Substitutions in an antibody Fv against a murein L,D-transpeptidase family protein

The target is a murein L,D-transpeptidase catalytic domain family protein from Pseudomonadota, possibly one domain of a longer chain. The site is made mostly of loops, with short helical stretches, and presents several arginines among polar, aromatic and aliphatic side chains.

Target sequence: MSLSARLSALAPDADPRVIDLAVKARECAISSGDATGQGERLAVIDYSMPSSRKRLWVFDLRNPRVLYTEYVAHGQGSGDNYARAFSNRDGSHQTSLGLFRTAEVYNGNNGYSLRMDGLEPGVNDNARSRAIVMHGAKYVDPSLVPKMGRIGRSHGCPAVRAEVAREIIDTLRGGQFVFSYYPDSRWLQSSRLLACPTRAGSRVVATR

Starting Fv: VH: EVQLQESGPSLVKPSQTLSLTCSVTGDTILFDEWSWIRKFPGNKLEYMGYIFHDGSTYYHPSLKSRISITRDTSKNQYYLQLNSVTTEDTATYYCARSDLDYWGQGTSVTVSS VL: DIVLTQSPATLSVTPGDSVSLSCRASQSVIEMLHWYQQKSHESPRLLIKYVNELESGIPSRFSGSGSGTDFTLSINSVETEDFGMYFCQQSLDTPKTFGGGTKLEIK

Here is the predicted structure of the unmutated complex.
């Protein structure tokens, strides 16, 4: 059974096509040299799902299991309960799609925060300069749904429930992967990591 | 039910500061963004700006030098200040929730000497 | 700024007529386009969000269509309570902008 199939079996509420894309994007990033080392933790966010449902899965890939299934906010510029617009642009307040490599943690205006580097030029590679981080937030709160019709929104950051933020951030810090999905036809058709042109034979030449 | 209500003066003299209050009931301003919009004579609507739940603000570029939006979370109120007004600032002013799904009743402000 | 151009500026109709109101954007707003009604002495009221999603409590005679740069609000069998101003609004880019409005008036 493939890794994608094993993860899908462990997360039955996740779309298996989304999990397959996330696993393939990670493998491509490692084999092509776009990411150094091997991150064995993978977060998958399915932004085609409403913010009022749990749409974040954090997997351990070495001993496959679901470590967390959680809510995650999108940027206010992306939509209301459903995200509909995404960008790499500073000032948009929109979520970015694609594969990210996690990096260091710090305490900022949003508290304990996880920096991420986007691995897809033109799609998410402004993440660091835009200060797109994973952080906890009180507005990521499913009890708001009856009144608001959704949870709260960020300025583009993937925000999680304050109660679990430190655990999730500590699980994902230090060179792991986050994959943010939406069925955006431009991204799906043009993403190098989803197509993986460097996996054609017995040898892949990578520049480091 | 979510209700927003504007309050403030209906007449302001040129060069003075326009100050308006939005009182919110049925929701908390601790989350999301809270907006000010104005409607000029002739039915032109202008989005003026907002205050976001973290206290940050965004202003329409044409107003940036003279607008201020602030809040008092203990009163569940947010405020508009517009400095150095002219007769061109005569409009109906509305406060609105982030998705512009709930609006206040509006308050008519005339700038005249 | 994204400019929204509404046409016609005024529509004069008899109750029972069906009408269409146009909104054209200066650049694509994808589906981030919303419609408001404003009757005399009232605040704007959200009718339709994201092109075609009817807000709760809005009569089914209202519908929306379009994509990208060209959008339409349709009212099937206009009722006397429908007369007033109609505005489109985009939320793709900051600042949010409104169209100039279409006045729906009794013939």
């Amino acid at each position: 059974m493939s890794l994608s199939a094993r993860l899908s079996a462990l997360a039955p509420d996740a779309d298996p096509r989304v999990i397959d894309l996330a696993v393939k994007a990670r493998e491509c990033a490692i084999s092509s040299g776009d990411a150094t080392g091997q991150g064995e933790r993978l977060a998958v966010i399915d932004y085609s799902m409403p913010s009022s449902r749990k749409r974040l899965w954090v997997f351990d890939l070495r001993n496959p299991r679901v470590l967390y299934t959680e809510y995650v906010a999108h940027g206010q510029g992306s939509g209301d309960n459903y995200a509909r617009a995404f960008s790499n642009r500073d000032g948009s307040h929109q979520t970015s799609l694609g594969l990210f490599r996690t990096a260091e943690v710090y305490n900022g205006n949003n508290g304990y925060s996880l920096r991420m580097d986007g691995l897809e030029p033109g799609v998410n590679d402004n993440a660091r300069s835009r200060a797109i981080v994973m952080h906890g937030a009180k507005y990521v709160d499913p009890s708001l749904v009856p009144k608001m019709g959704r949870i709260g929104r960020s300025h583009g950051c993937p925000a999680v429930r304050a109660e679990v933020a430190r655990e999730i951030i500590d699980t994902l810090r230090g060179g792991q992967f986050v994959f943010s999905y939406y069925p955006d036809s431009r991204w799906l058709q043009s993403s190098r990591l989803l197509a993986c042109p460097t996996r054609a034979g017995s040898r892949v030449v990578a520049t480091r | 039910e979510v209700q927003l209500q504007e309050s403030g003066p209906s007449l302001v003299k040129p060069s003075q500061t326009l100050s308006l209050t939005c009182s919110v009931t049925g929701d908390t301003i601790l989350f999301d963004e809270w907006s000010w919009i104005r409607k000029f004579p002739g039915n032109k609507l202008e989005y003026m700006g907002y205050i976001f739940h973290d206290g940050s603000t965004y202003y329409h570029p044409s107003l940036k030098s003279r607008i201020s939006i602030t809040r008092d979370t203990s009163k569940n109120q947010y405020y508009l200040q517009l400095n150095s007004v002219t007769t061109e600032d005569t409009a109906t002013y509305y406060c609105a929730r982030s998705d512009l799904d709930y609006w206040g009743q509006g308050t008519s402000v005339t700038v005249s000497s | 700024d994204i400019v929204l151009t509404q046409s016609p500026a005024t529509l004069s109709v008899t109750p029972g007529d069906s009408v269409s109101l146009s909104c054209r954007a200066s650049q694509s707003v994808i589906e981030m386009l919303h419609w408001y009604q404003q009757k005399s002495h009232e605040s704007p009221r959200l009718l339709i969000k994201y092109v075609n999603e009817l807000e709760s409590g809005i009569p089914s005679r209202f519908s929306g269509s379009g994509s990208g740069t060209d959008f339409t609000l349709s009212i099937n069998s206009v009722e006397t309570e429908d007369f007033g101003m109609y505005f489109c609004q985009q939320s793709l880019d900051t600042p949010k902008t409104f169209g100039g409005g279409t006045k729906l008036e009794i013939k």

All structures and binding effects here are inferred by computation rather than observed. The prefixes H: and L: mark the binder's heavy and light chains, and target residues have no prefix. Numbering is sequential along each chain.

At the start, H:Asp32 and H:Asp99 form salt bridges with target Arg150 and Arg153, while heavy-chain aromatics lie against Tyr139 and His155. The light chain pairs charges with Asp80, Arg84 and Arg89. Each step is made from, and compared with, the best design so far, called the parent.

Step 1 changes L:Ile30 to Tyr in CDR-L1, where the isoleucine only grazes Ala85. Predicted affinity is lower, and the parent stays. The variant cannot be placed reliably on the target, so there are no contacts to explain the loss.

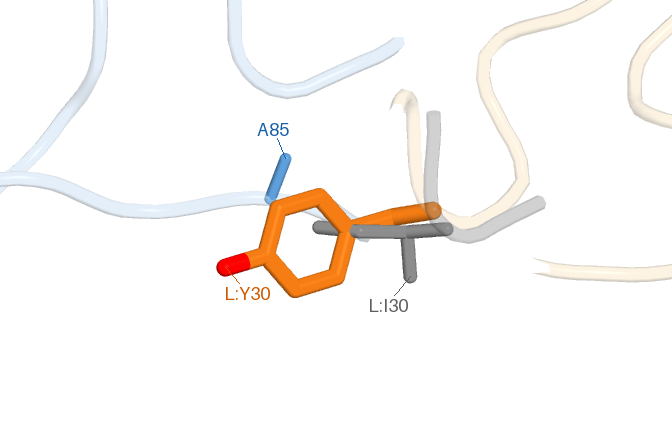
L:Ile30 to Tyr beside Ala85, with the old side chain gray, the new one orange and target residues blue. Each close-up shows one of several predicted models, with close polar atoms joined by dashes; the description keeps to bonds found in a majority of the models.

Step 2 shortens H:Glu33 to Asp in CDR-H1. The glutamate hydrogen-bonds to Gln76. The variant is a better predicted binder and becomes the parent. H:Asp33 forms a salt bridge with Arg153, while H:Asp32 gives up its own bridge to that arginine and settles against Met148. H:Asp99 also no longer sits close to the like charge of Asp80. The shorter acid probably allows a better arrangement of charges around the arginines.

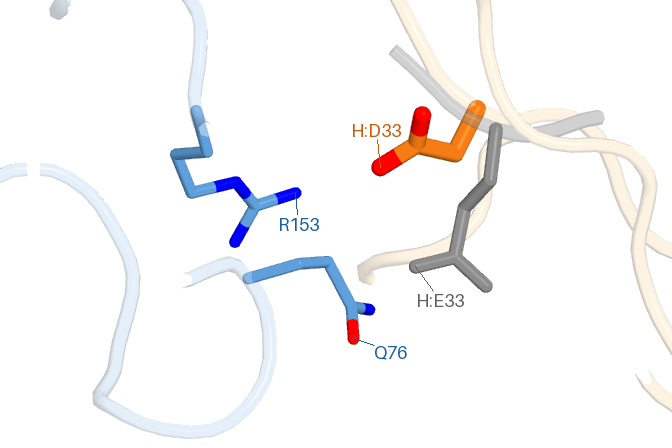
H:Glu33 to Asp, with target Gln76 and Arg153.

Step 3 combines H:Phe31 to Tyr in CDR-H1 with H:Tyr58 to Ser in CDR-H2. H:Phe31 rests against Lys138, Tyr139 and Leu144, and H:Tyr58 has no lasting target contact. The pair is predicted to be beneficial, and both substitutions are carried forward. H:Tyr31 covers the same patch, H:Ser58 just reaches His93, and H:Asp32 leaves Met148. An added hydroxyl at a partly polar patch might help, as might less bulk near His93, but neither substitution can be credited alone.

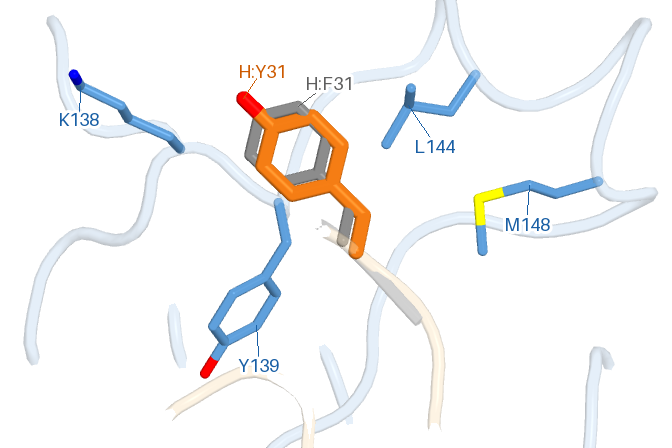
H:Phe31 to Tyr, with target Lys138, Tyr139, Leu144 and Met148.

Step 4 changes L:Lys49 to Asn, at a framework position that forms a salt bridge with Asp80. This gives a poorer predicted binder. The asparagine hardly reaches Asp80, and H:Asp99 is again near that carboxylate. A new hydrogen bond from L:Tyr50 to Asp80 does not make up the difference. The lysine likely both binds Asp80 and offsets the negative charge gathered there.

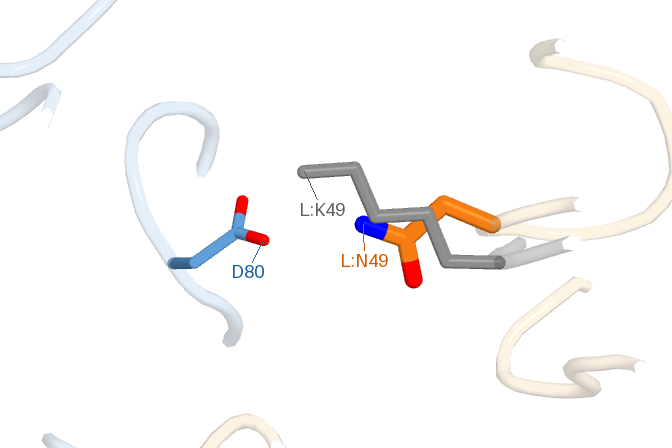
L:Lys49 to Asn, with target Asp80.

Step 5 changes H:His53 to Asp in CDR-H2. The histidine lies against Tyr139 and hydrogen-bonds to the Arg153 backbone. The substitution is predicted to be about neutral, so the parent is kept. Aspartate retains the Tyr139 contact without the hydrogen bond, and neighboring H:Phe52 trades Ser154 for His93. This suggests that the hydrogen bond is dispensable.

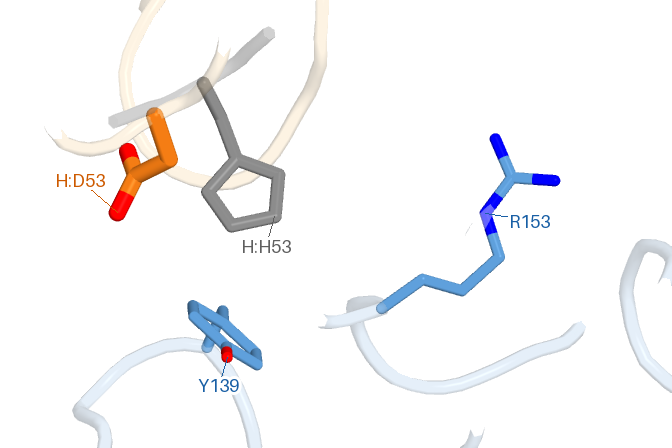
H:His53 to Asp, with target Tyr139 and Arg153.

Step 6 changes H:His53 to Met, starting from the same contacts with Tyr139 and the Arg153 backbone. Predicted affinity is essentially unchanged, and histidine stays. Methionine lies along Tyr139, Gly152 and Arg153, also without the hydrogen bond. Three chemically different side chains fare alike, perhaps because each reaches Tyr139.

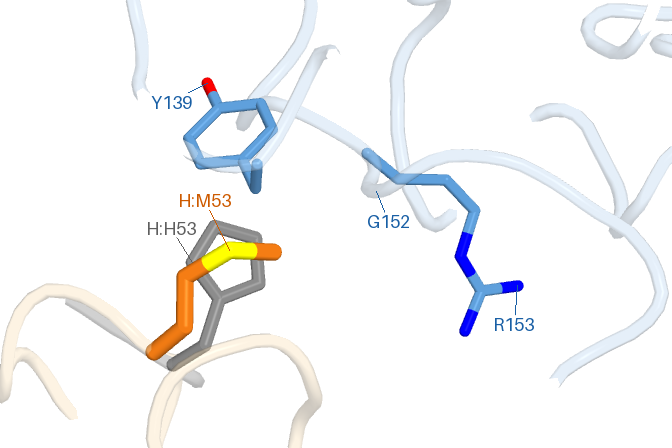
H:His53 to Met, with target Tyr139, Gly152 and Arg153.

Step 7 pairs L:Leu92 to Trp with L:Asp93 to Glu in CDR-L3. The leucine's backbone hydrogen-bonds to Gln94, and the aspartate forms a salt bridge with Arg89. Together the substitutions are predicted to be deleterious. Both interactions survive, the tryptophan adds packing against Ala85, Arg89 and Gln94, and L:Ile30 closes on Ala85. The contacts do not explain the loss, and either substitution could be responsible. More contact need not mean higher predicted affinity.

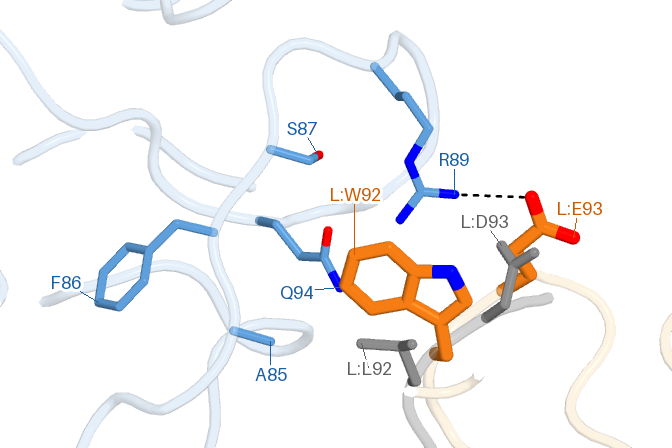
L:Leu92 to Trp and L:Asp93 to Glu, with target Ala85, Phe86, Ser87, Arg89 and Gln94.

Step 8 changes H:Phe52 to Tyr in CDR-H2, where the ring sits among Gln76, Ser154 and His155. Predicted affinity is lower. Tyrosine keeps only the His155 contact, and the bridge from H:Asp33 to Arg153 is lost. There may be too little room for the hydroxyl, so that the ring shifts and disturbs its neighbors.

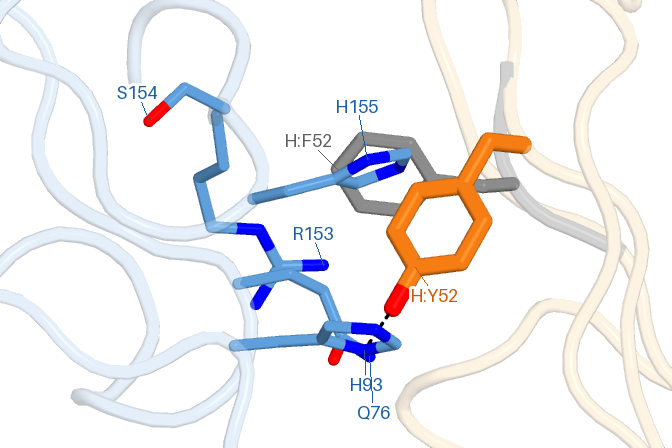
H:Phe52 to Tyr, with target Gln76, His93, Arg153, Ser154 and His155.

Step 9 alters the first CDR of each chain, with H:Tyr31 to Glu and L:Glu31 to Ile. H:Tyr31 covers Lys138, Tyr139 and Leu144, while L:Glu31 lies against Arg84 and forms a salt bridge with it. The result is a far poorer predicted binder, with no dependable model of the complex. Losing aromatic packing on one side and a charge pair on the other is a plausible cause, though their shares cannot be separated.

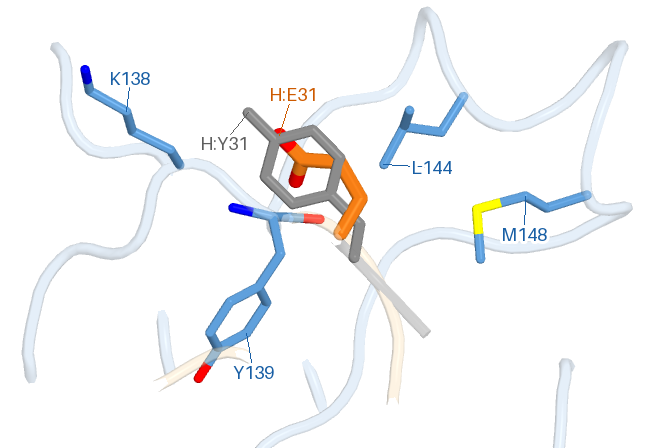
H:Tyr31 to Glu, with target Lys138, Tyr139, Leu144 and Met148.

Step 10 changes H:Asp99 to Thr in CDR-H3. The aspartate bridges to both Arg150 and Arg153. Predicted affinity is much lower. Threonine makes neither bridge and rests against Asp80, which loses its own bridge to L:Lys49. Removing this one carboxylate appears to undo charge pairing for both antibody chains.

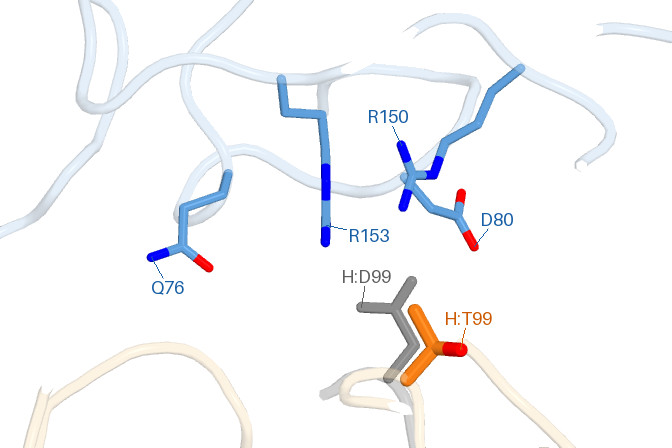
H:Asp99 to Thr, with target Gln76, Asp80, Arg150 and Arg153.

Step 11 changes H:Asp33 to Tyr, replacing the acid that pairs with Arg153 in the parent. The substitution is predicted to be deleterious. The ring leans on Gln76, H:Ser98 picks up a hydrogen bond to Arg153, and H:Asp99 ends up near Asp80. Glutamate and tyrosine here both engage Gln76 and leave those like charges close together, which may be why aspartate does better than either.

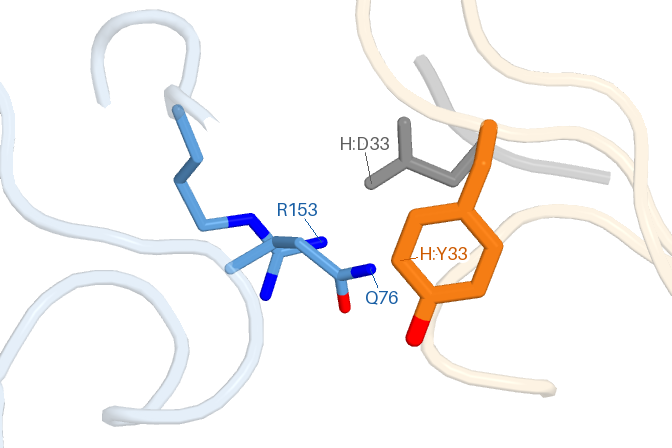
H:Asp33 to Tyr, with target Gln76 and Arg153.

Step 12 changes L:Tyr50 to Gly in CDR-L2. The tyrosine spreads across Gly79, Asp80 and Arg84 and hydrogen-bonds to the Asp80 backbone. This variant is a poorer predicted binder. Glycine holds no stable contact, and CDR-L3 loses its hydrogen bond to Gln94 and its bridge to Arg89, although the heavy chain gains some contacts. The ring probably helps seat the light chain as a whole.

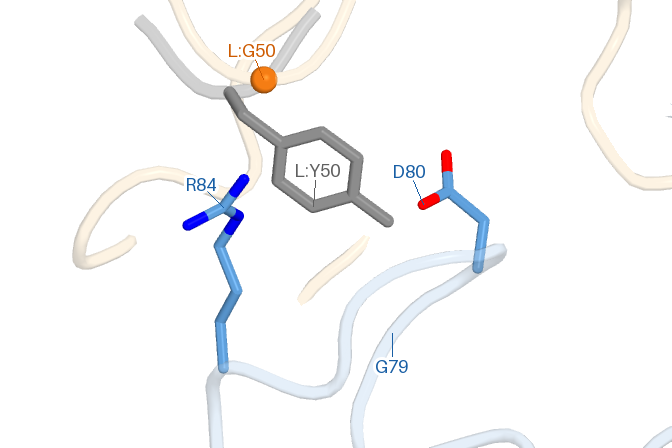
L:Tyr50 to Gly, with target Gly79, Asp80 and Arg84.

Step 13 changes H:His53 to Gly, at the position that meets Tyr139 and the Arg153 backbone. Predicted affinity is far lower. Glycine does not engage the target, H:Phe52 comes away from Gln76 and Ser154, and H:Asp33 loses Arg153. Since aspartate and methionine are tolerated, the likely need is for a side chain against Tyr139. Glycine's flexible backbone may also loosen the loop.

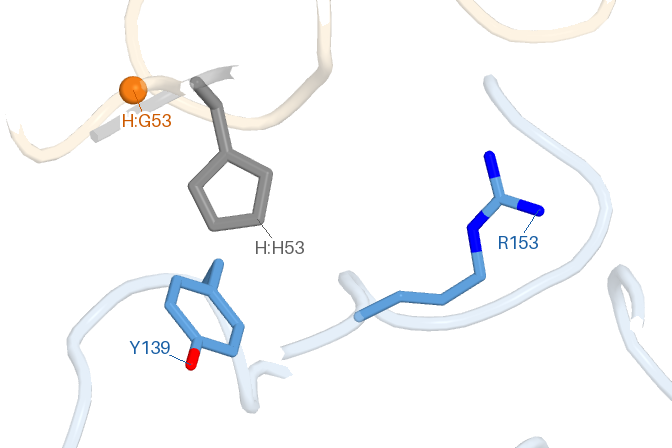
H:His53 to Gly, with target Tyr139 and Arg153.

Step 14 combines H:Asp32 to Ser with H:His53 to Gly. In the parent, the CDR-H1 aspartate pairs with Arg150, and the histidine touches Tyr139 and the Arg153 backbone. The combination is predicted to be strongly deleterious, and its placement on the target is uncertain. Because the glycine alone causes a large predicted loss, this says little about the serine.

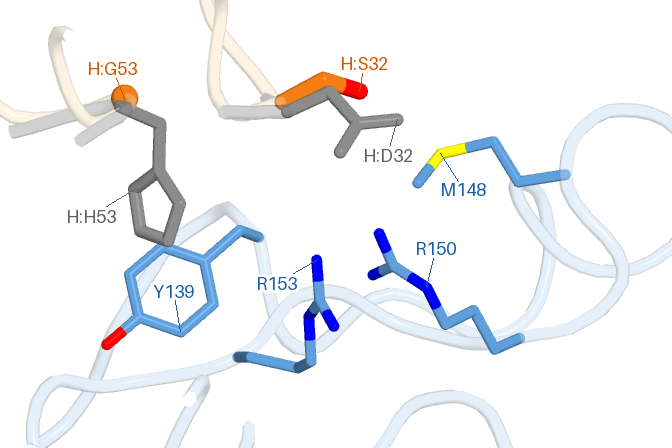
H:Asp32 to Ser and H:His53 to Gly, with target Tyr139, Met148, Arg150 and Arg153.

Step 15 changes L:Leu92 to Asn. The leucine engages Gln94 through its backbone only. Predicted affinity is higher, and the substitution is kept. Asparagine retains that bond, adds a side-chain hydrogen bond to Gln94, and bonds to Arg89 through its own backbone. Nearby, L:Thr94 hydrogen-bonds to the Gly91 backbone, L:Ile30 meets Ala85 and L:Met32 meets Ser78, though L:Glu31 loses its bridge to Arg84. A compact amide seems to suit this polar loop better than a hydrophobic side chain.

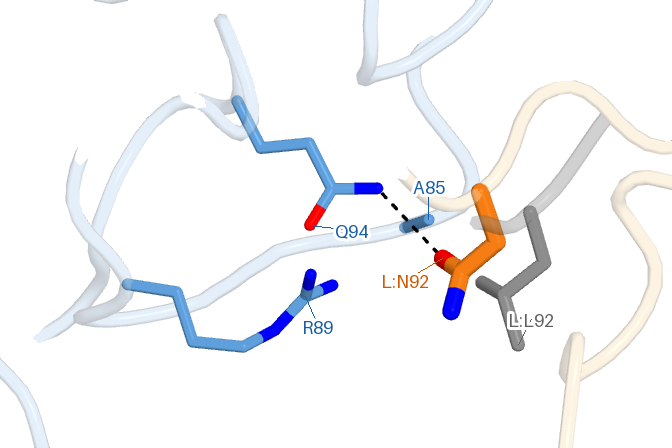
L:Leu92 to Asn, with target Ala85, Arg89 and Gln94.

The best design overall carries H:Phe31 to Tyr, H:Glu33 to Asp, H:Tyr58 to Ser and L:Leu92 to Asn. It is a far better predicted binder than the starting Fv, and its interface is modelled with confidence.

Final Fv: VH: EVQLQESGPSLVKPSQTLSLTCSVTGDTILYDDWSWIRKFPGNKLEYMGYIFHDGSTSYHPSLKSRISITRDTSKNQYYLQLNSVTTEDTATYYCARSDLDYWGQGTSVTVSS VL: DIVLTQSPATLSVTPGDSVSLSCRASQSVIEMLHWYQQKSHESPRLLIKYVNELESGIPSRFSGSGSGTDFTLSINSVETEDFGMYFCQQSNDTPKTFGGGTKLEIK

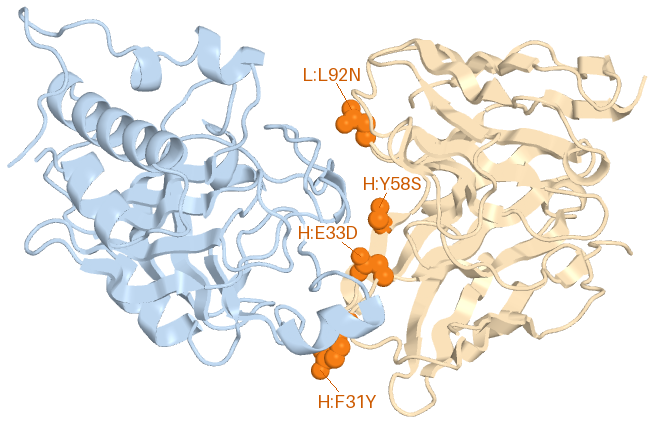
The whole final complex, with the target pale blue, the binder pale orange and the side chains that differ from the start as orange spheres.

In this model, H:Asp27 also pairs with Lys147, and H:Ser56 hydrogen-bonds to His155. Arg150 and Arg153 are held by H:Asp32 and H:Asp99, while the earlier bridge from H:Asp33 is absent. The acids seem able to trade partners, so the benefit of H:Asp33 should not be pinned on one salt bridge.

For this target, the predictions favor a heavy chain that faces Arg150 and Arg153 with acids, most clearly H:Asp99, and that has aspartate rather than glutamate or tyrosine at H:33. Around those charges they favor an aromatic ring at H:31 against Tyr139 and Leu144, phenylalanine at H:52, and a side chain at H:53 that reaches Tyr139. On the light chain they favor L:Lys49 opposite Asp80, L:Tyr50 across the surface from Gly79 to Arg84, and a small hydrogen-bonding residue at L:92 beside Gln94. Acids also face Arg84 and Arg89, though none is tested alone. The predictions argue against glycine at H:53 or L:50, tyrosine at H:52 or L:30, the bulkier Trp and Glu pair in CDR-L3, and removing the charge at H:99 or L:49.